The target is a bacterial MarR family transcriptional regulator.

Target sequence: MTDIKLQRVYTNPSGSYDDGWRIYVDRLWPRGESKAKFHYDYWAKDIAPSAELREWFHADPQNRWPDFARKYMSELQTNPAIEDLTTQIRRHQHVTLLYSSHDTEHNNATVLAEYLHKKIE

Starting binder sequence: QEAEAEEQVERIMEQARRRGVSEYIIYEALMRVNARRFRRAHGQPPYEPEAPQVGGEDAAHMAELMAQFERLQQQQQ

Backbone model:
């Protein structure tokens, strides 16, 4: 069973050997992140929340988190990029999902990890 | 010195854009080179990410960009 952990892109941009396969799960390049140093093995750009959903959430994140989590989960259920992502994950014993949000608990990567645990089981 | 490396990466990327190379190919090349460097630094076998499903012109652009990024990394050693 694949071990999935989460890490902000800014904590250790080059990564650590225990990270396993590093998957970046946001739609946009992380603001201010070094192109010469940032290491990821797969950019799952199309798994990220839609631009509309992200913009809506960003307008009022403190009040919109439960609705965001539900809406993003719904987007994932019909997203064809899920199959490519699960294929990548199953090929590795350890995976790290990389995200840029400063909120380590209320972000898209936490919702995605919950979905993947149920999907991959 | 770090600012110089970032500037040189940006210059390579901009030149590729002017030649009509897609953002996908540019970022894929960058990703592969950075992943290769990490694996080499940790004694790991090189693993190529899944190649893009594109025609021969895009594959040639990818190889050229990777060579440019790799040469830049060698100069930073």
């Amino acid at each position: 069973m694949t071990d999935i952990k989460l890490q902000r892109v800014y904590t250790n941009p080059s990564g650590s050997y225990d990270d396993g396969w590093r998957i970046y799960v946001d739609r946009l390049w992380p603001r201010g992140e070094s192109k010469a140093k940032f290491h990821y093995d797969y950019w799952a750009k199309d798994i990220a929340p839609s631009a509309e959903l992200r913009e809506w959430f960003h307008a009022d994140p403190q009040n919109r988190w439960p609705d965001f989590a539900r809406k993003y989960m719904s987007e994932l259920q019909t997203n064809p990029a899920i199959e490519d992502l699960t294929t990548q994950i199953r090929r590795h014993q350890h995976v790290t999902l990389l995200y840029s949000s400063h909120d380590t608990e209320h972000n898209n990567a936490t919702v995605l990890a919950e979905y993947l645990h149920k999907k991959i089981e | 010195q770090e600012a110089e490396a970032e500037e040189q990466v940006e210059r390579i990327m901009e030149q590729a854009r002017r030649r009509g190379v897609s953002e996908y190919i540019i970022y894929e090349a960058l990703m592969r080179v950075n992943a290769r460097r990490f694996r080499r630094a940790h004694g790991q076998p090189p693993y190529e990410p899944e190649a893009p499903q594109v025609g021969g012109e895009d594959a040639a652009h990818m190889a050229e960009l990777m060579a440019q990024f790799e040469r830049l990394q060698q100069q930073q050693q």

All structures, and every call on whether a change strengthens, weakens or maintains binding, are computed rather than measured.

Step 1 applies L30H+A35L to the starting binder, our initial reference, and gives a large predicted loss. In the reference, binder L30 rests against target K35, while binder A35 only grazes target H39, Y40 and D41. The variant cannot be placed reliably on the target. Histidine may suit the lysine's hydrocarbon stem less well than leucine, but the two replacements cannot be judged separately.

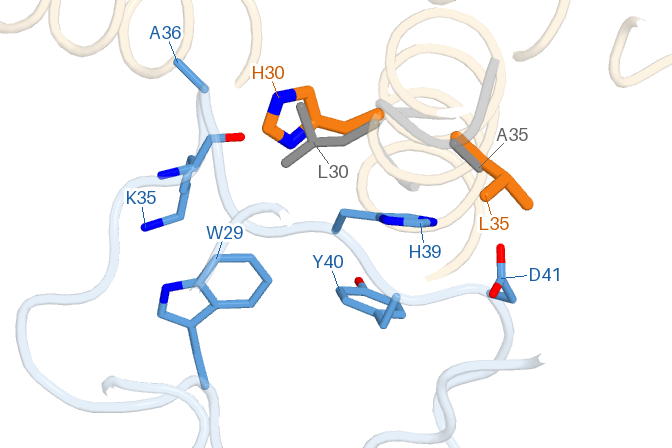
L30H+A35L laid onto the reference pose near target K35, H39, Y40 and D41, with old side chains gray, new ones orange and target residues blue. Each close-up shows one of several predicted models, with close polar atoms joined by dashes; only those that persist from model to model count as bonds in the text.

In step 2, V9F+M13Y, predicted affinity falls steeply. Both positions are on the binder's first helix, where V9 touches target A36 and M13 touches target K35. Two aromatic rings may be too bulky beside this target loop, though no dependable model of the complex emerges to confirm it.

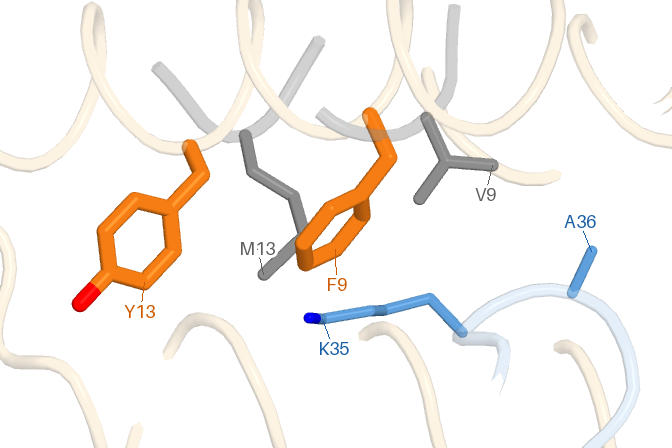
V9F+M13Y beside target K35 and A36.

Step 3, F38W+H42N, brings a predicted loss. Binder F38, on the second helix, covers target S14, G15, S16, Y17 and H39. Tryptophan keeps the last three contacts and hydrogen-bonds to the backbone of target S14, but asparagine gives up the packing of binder H42 against target Y17. Binder M31 also loses target Y42, and binder N34 its bond to the backbone of target F38. The new hydrogen bond apparently does not compensate.

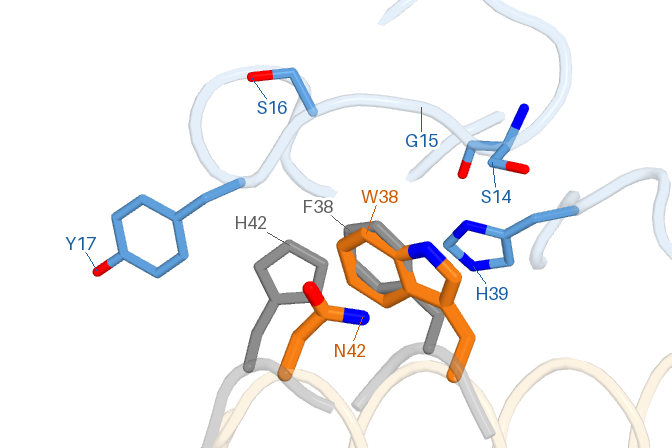
F38W+H42N with target S14, G15, S16, Y17 and H39.

With E6V+R39K in step 4, the predicted loss is large. Binder E6 hydrogen-bonds to target S34 and the backbone of target K35 and A36, and binder R39 forms a salt bridge with target D41. The variant has no trustworthy bound structure. Lysine preserves the positive charge, whereas a valine side chain cannot hydrogen-bond, making E6V the likelier cause.

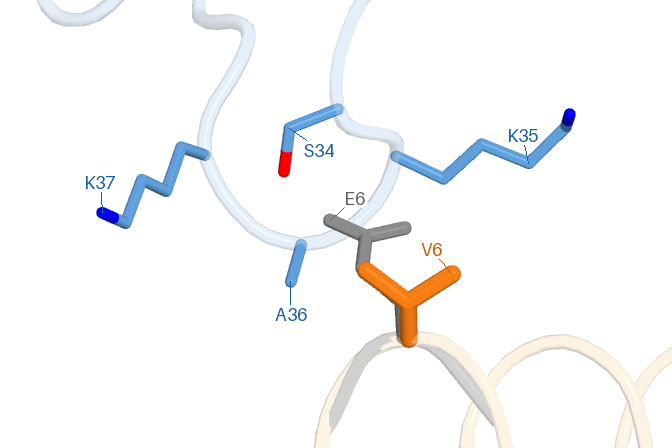
E6V overlaid on the reference pose at target S34, K35, A36 and K37.

Predicted affinity falls with E10D+Y47H in step 5. Aspartate retains the salt bridge from binder E10 to target K35 but loses the packing, and histidine fails to hold the contact of binder Y47 with target W21. Binder Y27 and M31 also separate from target K35 and Y42, respectively. Smaller side chains of similar chemistry may simply lack the reach.

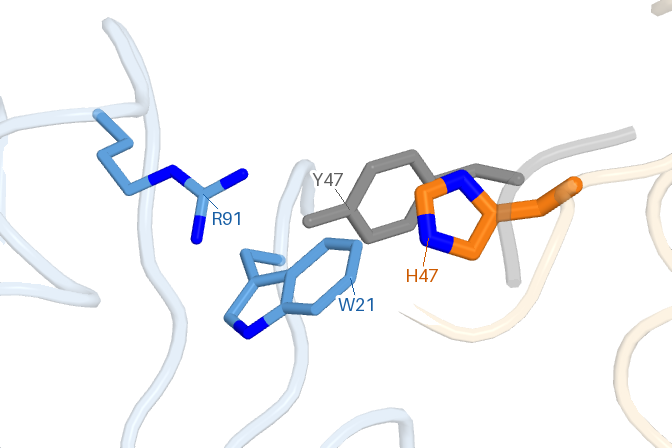
Y47H near target W21 and R91.

Step 6 tries E6F+F38I, and predicted affinity drops sharply. Phenylalanine cannot reproduce the side-chain hydrogen bonds of binder E6 to the loop around target S34, and isoleucine removes the flat ring lying against target S14 through Y17. Either could explain why the variant finds no convincing position.

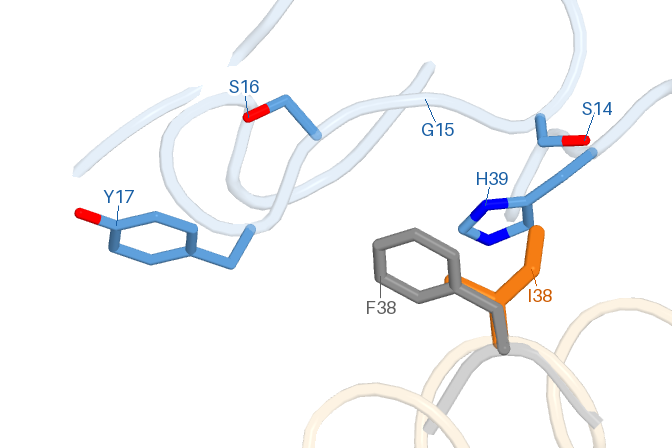
F38I superimposed on the reference pose beside target S14 through Y17 and H39.

Step 7, A35T+H42Y, produces a large predicted loss. Threonine puts a branched side chain, less suited to a helix than alanine, next to target H39, Y40 and D41. Tyrosine enlarges the ring that meets target Y17. Crowding is plausible, but the modelled complex is too uncertain to show it.

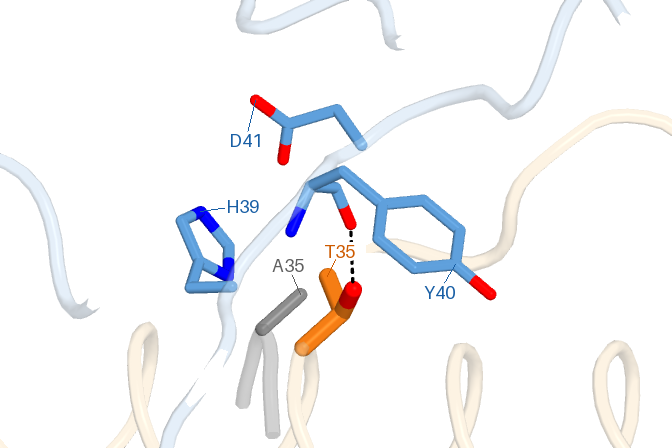
A35T facing target H39, Y40 and D41.

For A35Q+F38I in step 8, the result is a heavy predicted loss, with no reliable binding arrangement. Glutamine adds length where alanine just brushes target H39 through D41, and the binder's ring against target S14 through Y17 is removed again. Both variants containing F38I fare badly, although neither isolates it.

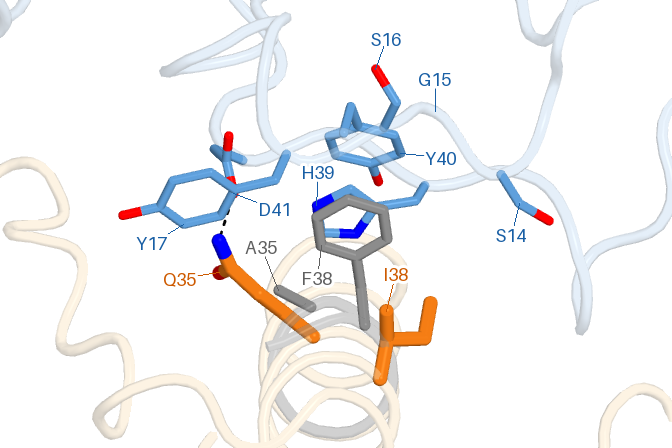
A35Q+F38I with target S14 through Y17 and H39 through D41.

Step 9 pairs E6D+M31P, and predicted affinity falls far below the reference. Binder M31 lies against target Y40, D41 and Y42. Proline would sacrifice much of that surface and probably distort the second helix, while aspartate keeps the carboxylate facing target S34. With no credible complex to inspect, suspicion of proline rests on chemistry.

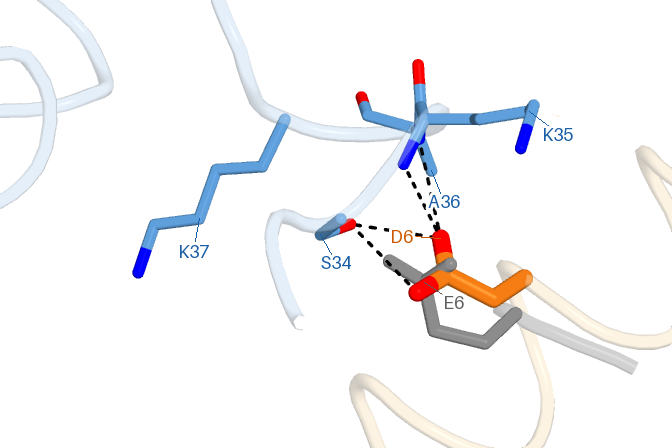
E6D by target S34, K35, A36 and K37.

M13D+A35H, step 10, gives a predicted loss. Binder D13 replaces methionine's packing against target K35 with a salt bridge, and binder H35 contacts target H39 and hydrogen-bonds to target D41. However, binder R17 now sits near the like charge of target K35. Binder M31, F38 and R39 also lose their respective contacts with target Y42, S14 and D41. New interactions must be weighed against changes around them.

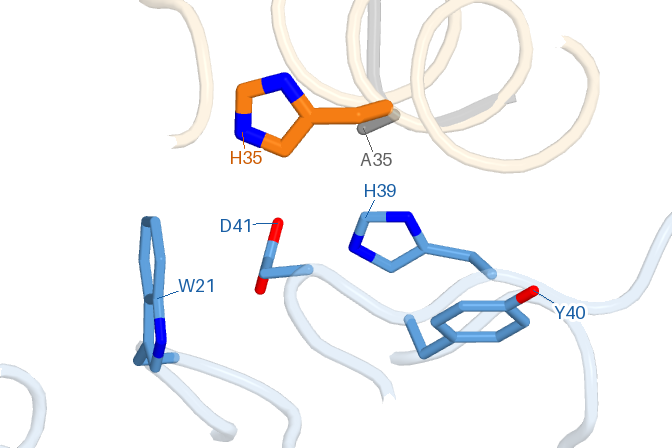
A35H among target W21, H39, Y40 and D41.

At step 11, F38S+R39M, predicted affinity falls greatly. Serine is too small to cover the patch around target Y17 as phenylalanine does, and methionine has no charge to pair with target D41. The binder's placement becomes uncertain, and each replacement's share is unknown.

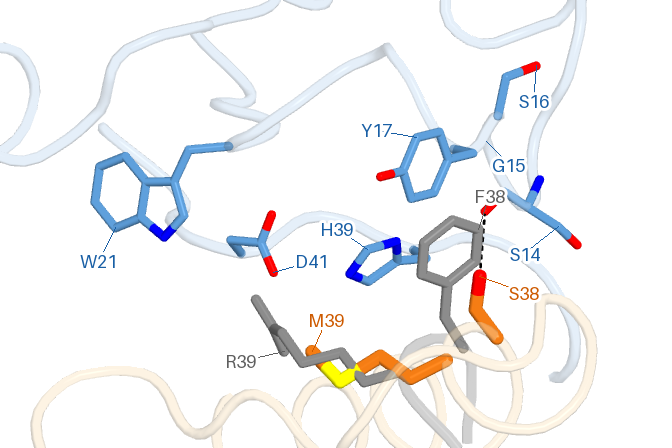
F38S+R39M near target S14 through Y17, H39 and D41.

Step 12 introduces E2A+L30W, for a large predicted loss. Alanine removes the acid with which binder E2 pairs with target K37, and tryptophan brings much more bulk than leucine to the contact with target K35. Lost attraction, crowding or both may account for the lack of a well-defined complex.

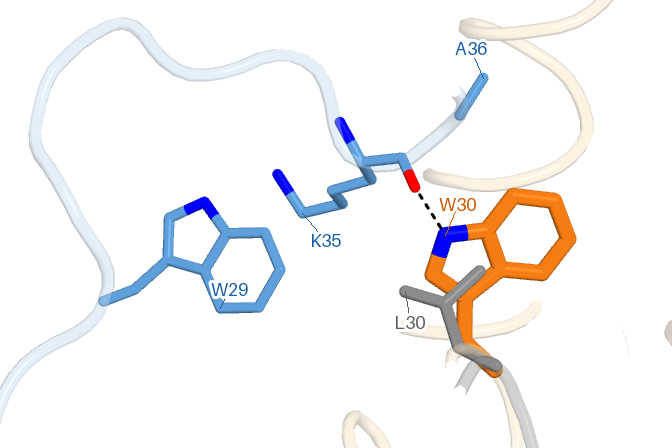
L30W next to target W29, K35 and A36.

E2M+Y27S in step 13 leads to a severe predicted loss, and the bound structure is unresolved. Binder Y27 spans target W29, K35 and W43, a surface of rings and lysine stem that serine could hardly cover. The salt bridge to target K37 is removed too, so the serine may not be solely responsible.

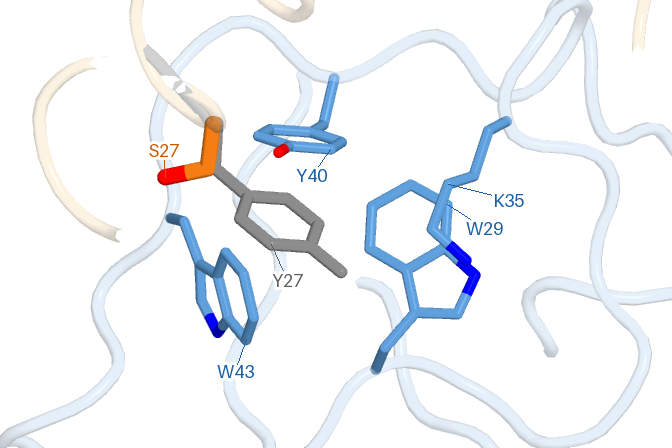
Y27S placed on the reference pose among target W29, K35, Y40 and W43.

Step 14 tries E6D+Q44L, and predicted affinity rises. Binder D6 keeps glutamate's hydrogen bonds to target S34 and the backbone of target K35 and A36. In the binder's loop, L44 packs against target Y17, which glutamine only skimmed. Binder E2 gains contact with target S34, while binder R39 loses its salt bridge to target D41. Neither replacement earns sole credit, but the tolerance of D6 points to proline as the problem in step 9. This variant becomes the reference.

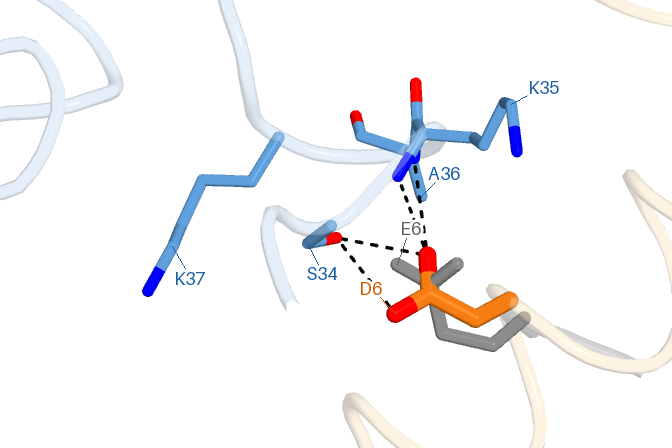
E6D alongside target S34, K35, A36 and K37.

With Y24D+Q73F, step 15 yields a predicted gain. Neither original residue contacts the target consistently. Binder D24 now just reaches the oppositely charged target K45, and F73, on the binder's third helix, settles against target A36 as binder V9 loses that contact. Charge attraction and new hydrophobic packing may both help. Both replacements join the reference.

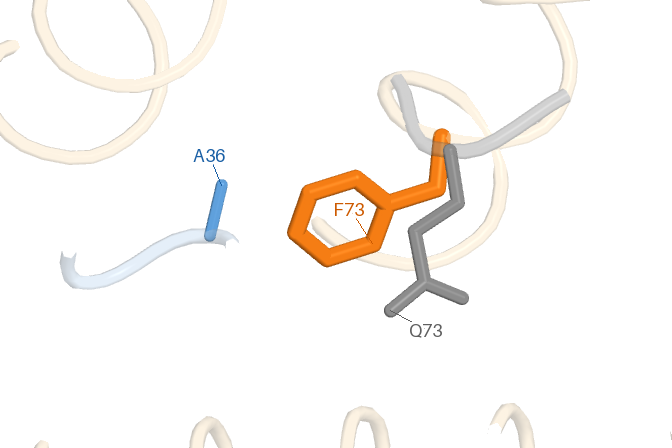
Q73F beside target A36.

In step 16, L30V+N34G, predicted affinity falls steeply. Valine has less reach toward target K35 than leucine. Glycine removes the amide through which binder N34 bonds to the backbone of target K35 and F38, and may loosen the helix. No reliable structure distinguishes these effects.

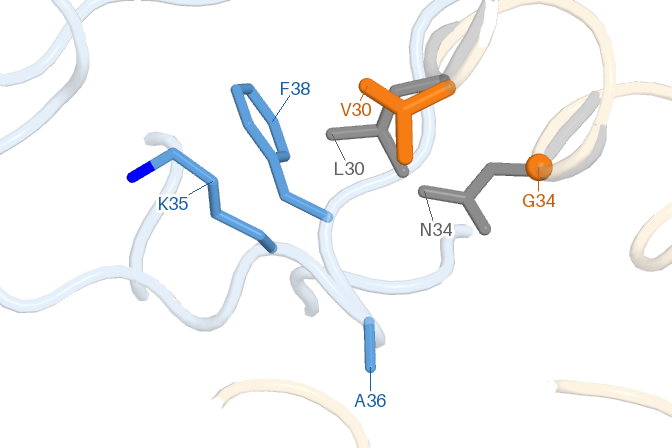
L30V+N34G laid onto the reference pose near target K35, A36 and F38.

Step 17, A5Y+Y47K, results in a predicted loss. Binder position 5 makes only glancing contact with target A36 either way. In the current reference, binder Y47 lies against target W21 and D41 and hydrogen-bonds to the latter's backbone, whereas lysine keeps only the tryptophan contact. Binder E50 also loses target Q88, suggesting a less securely seated loop.

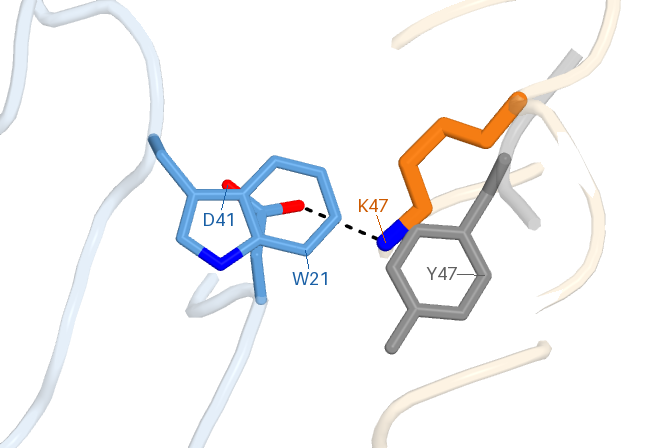
Y47K with target W21 and D41.

Step 18, R39H+E50Y, brings a predicted gain. Binder H39 hydrogen-bonds to target D41, which arginine no longer engages in the reference. Binder E50 touches target W21, Q88 and R91 and bonds to target H92; tyrosine instead lies across target Y42, D84, T87 and Q88 and bonds to target D84. The restored polar contact and the ring's packing could each contribute, and both replacements are carried into the reference.

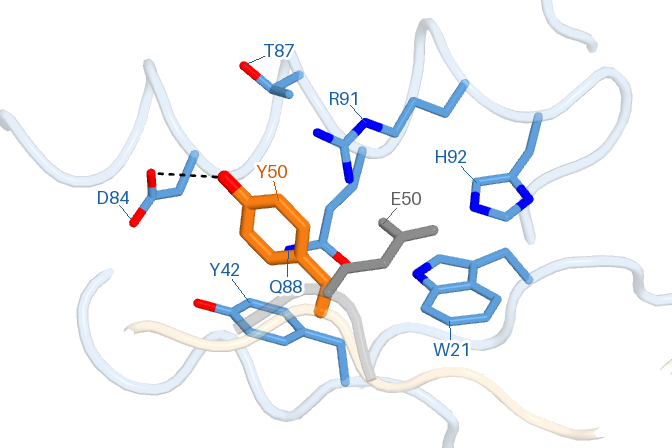
E50Y among target W21, Y42, D84, T87, Q88, R91 and H92.

For D6M+R37L in step 19, the predicted loss is large. Binder D6 hydrogen-bonds to target S34 and the backbone of target K35 and A36, and binder R37 also bonds to the backbone of target A36. Nonpolar side chains cannot replace those bonds, which may be why no convincing complex forms in the model.

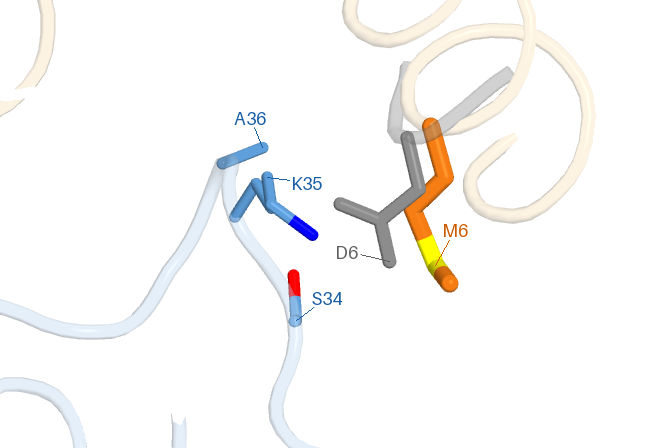
D6M overlaid on the reference pose at target S34, K35 and A36.

The best design overall is that of step 18, which carries E6D+Y24D+R39H+Q44L+E50Y+Q73F and shows a large predicted gain over the start.

Final sequence: QEAEADEQVERIMEQARRRGVSEDIIYEALMRVNARRFHRAHGLPPYEPYAPQVGGEDAAHMAELMAQFERLFQQQQ

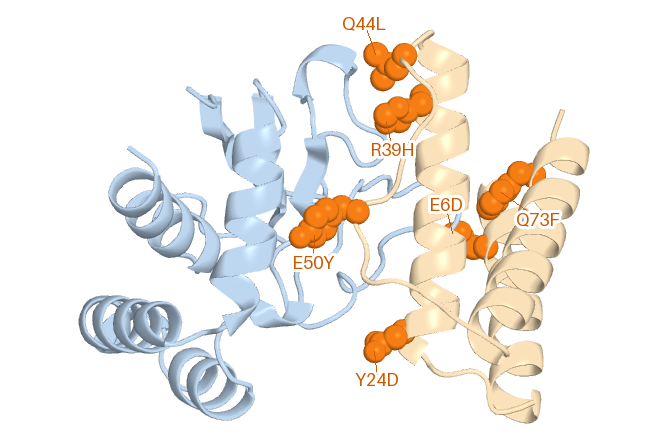
The whole final complex, with the target pale blue, the binder pale orange and side chains that differ from the start as orange spheres.

The predictions favor a binder that surrounds the target loop from S34 to K37. On the binder, this means an acid at position 6 together with N34 and R37 to hydrogen-bond to the loop's backbone, and E2 and E10 to pair with its lysines. Binder V9, M13 and L30 supply moderately sized hydrophobic side chains around target K35, and binder F73 covers target A36.

Beyond that loop, the models favor broad packing: binder Y27 against target W29 and W43, binder M31 against target Y40 through Y42, binder F38 and H42 around target Y17, binder Y47 against target W21, and binder Y50 on the helix bearing target D84. In the final model, binder D24 adds a salt bridge to target K45 and binder H39 a hydrogen bond to target D41.

Because the replacements come in pairs, the cautions are inferences. The predictions favor keeping alanine at binder position 35 and avoiding nonpolar substitutes for the backbone-bonding residues, extra bulk at binder positions 9, 13 and 30, smaller substitutes for the interface aromatics, and proline or glycine within the second helix.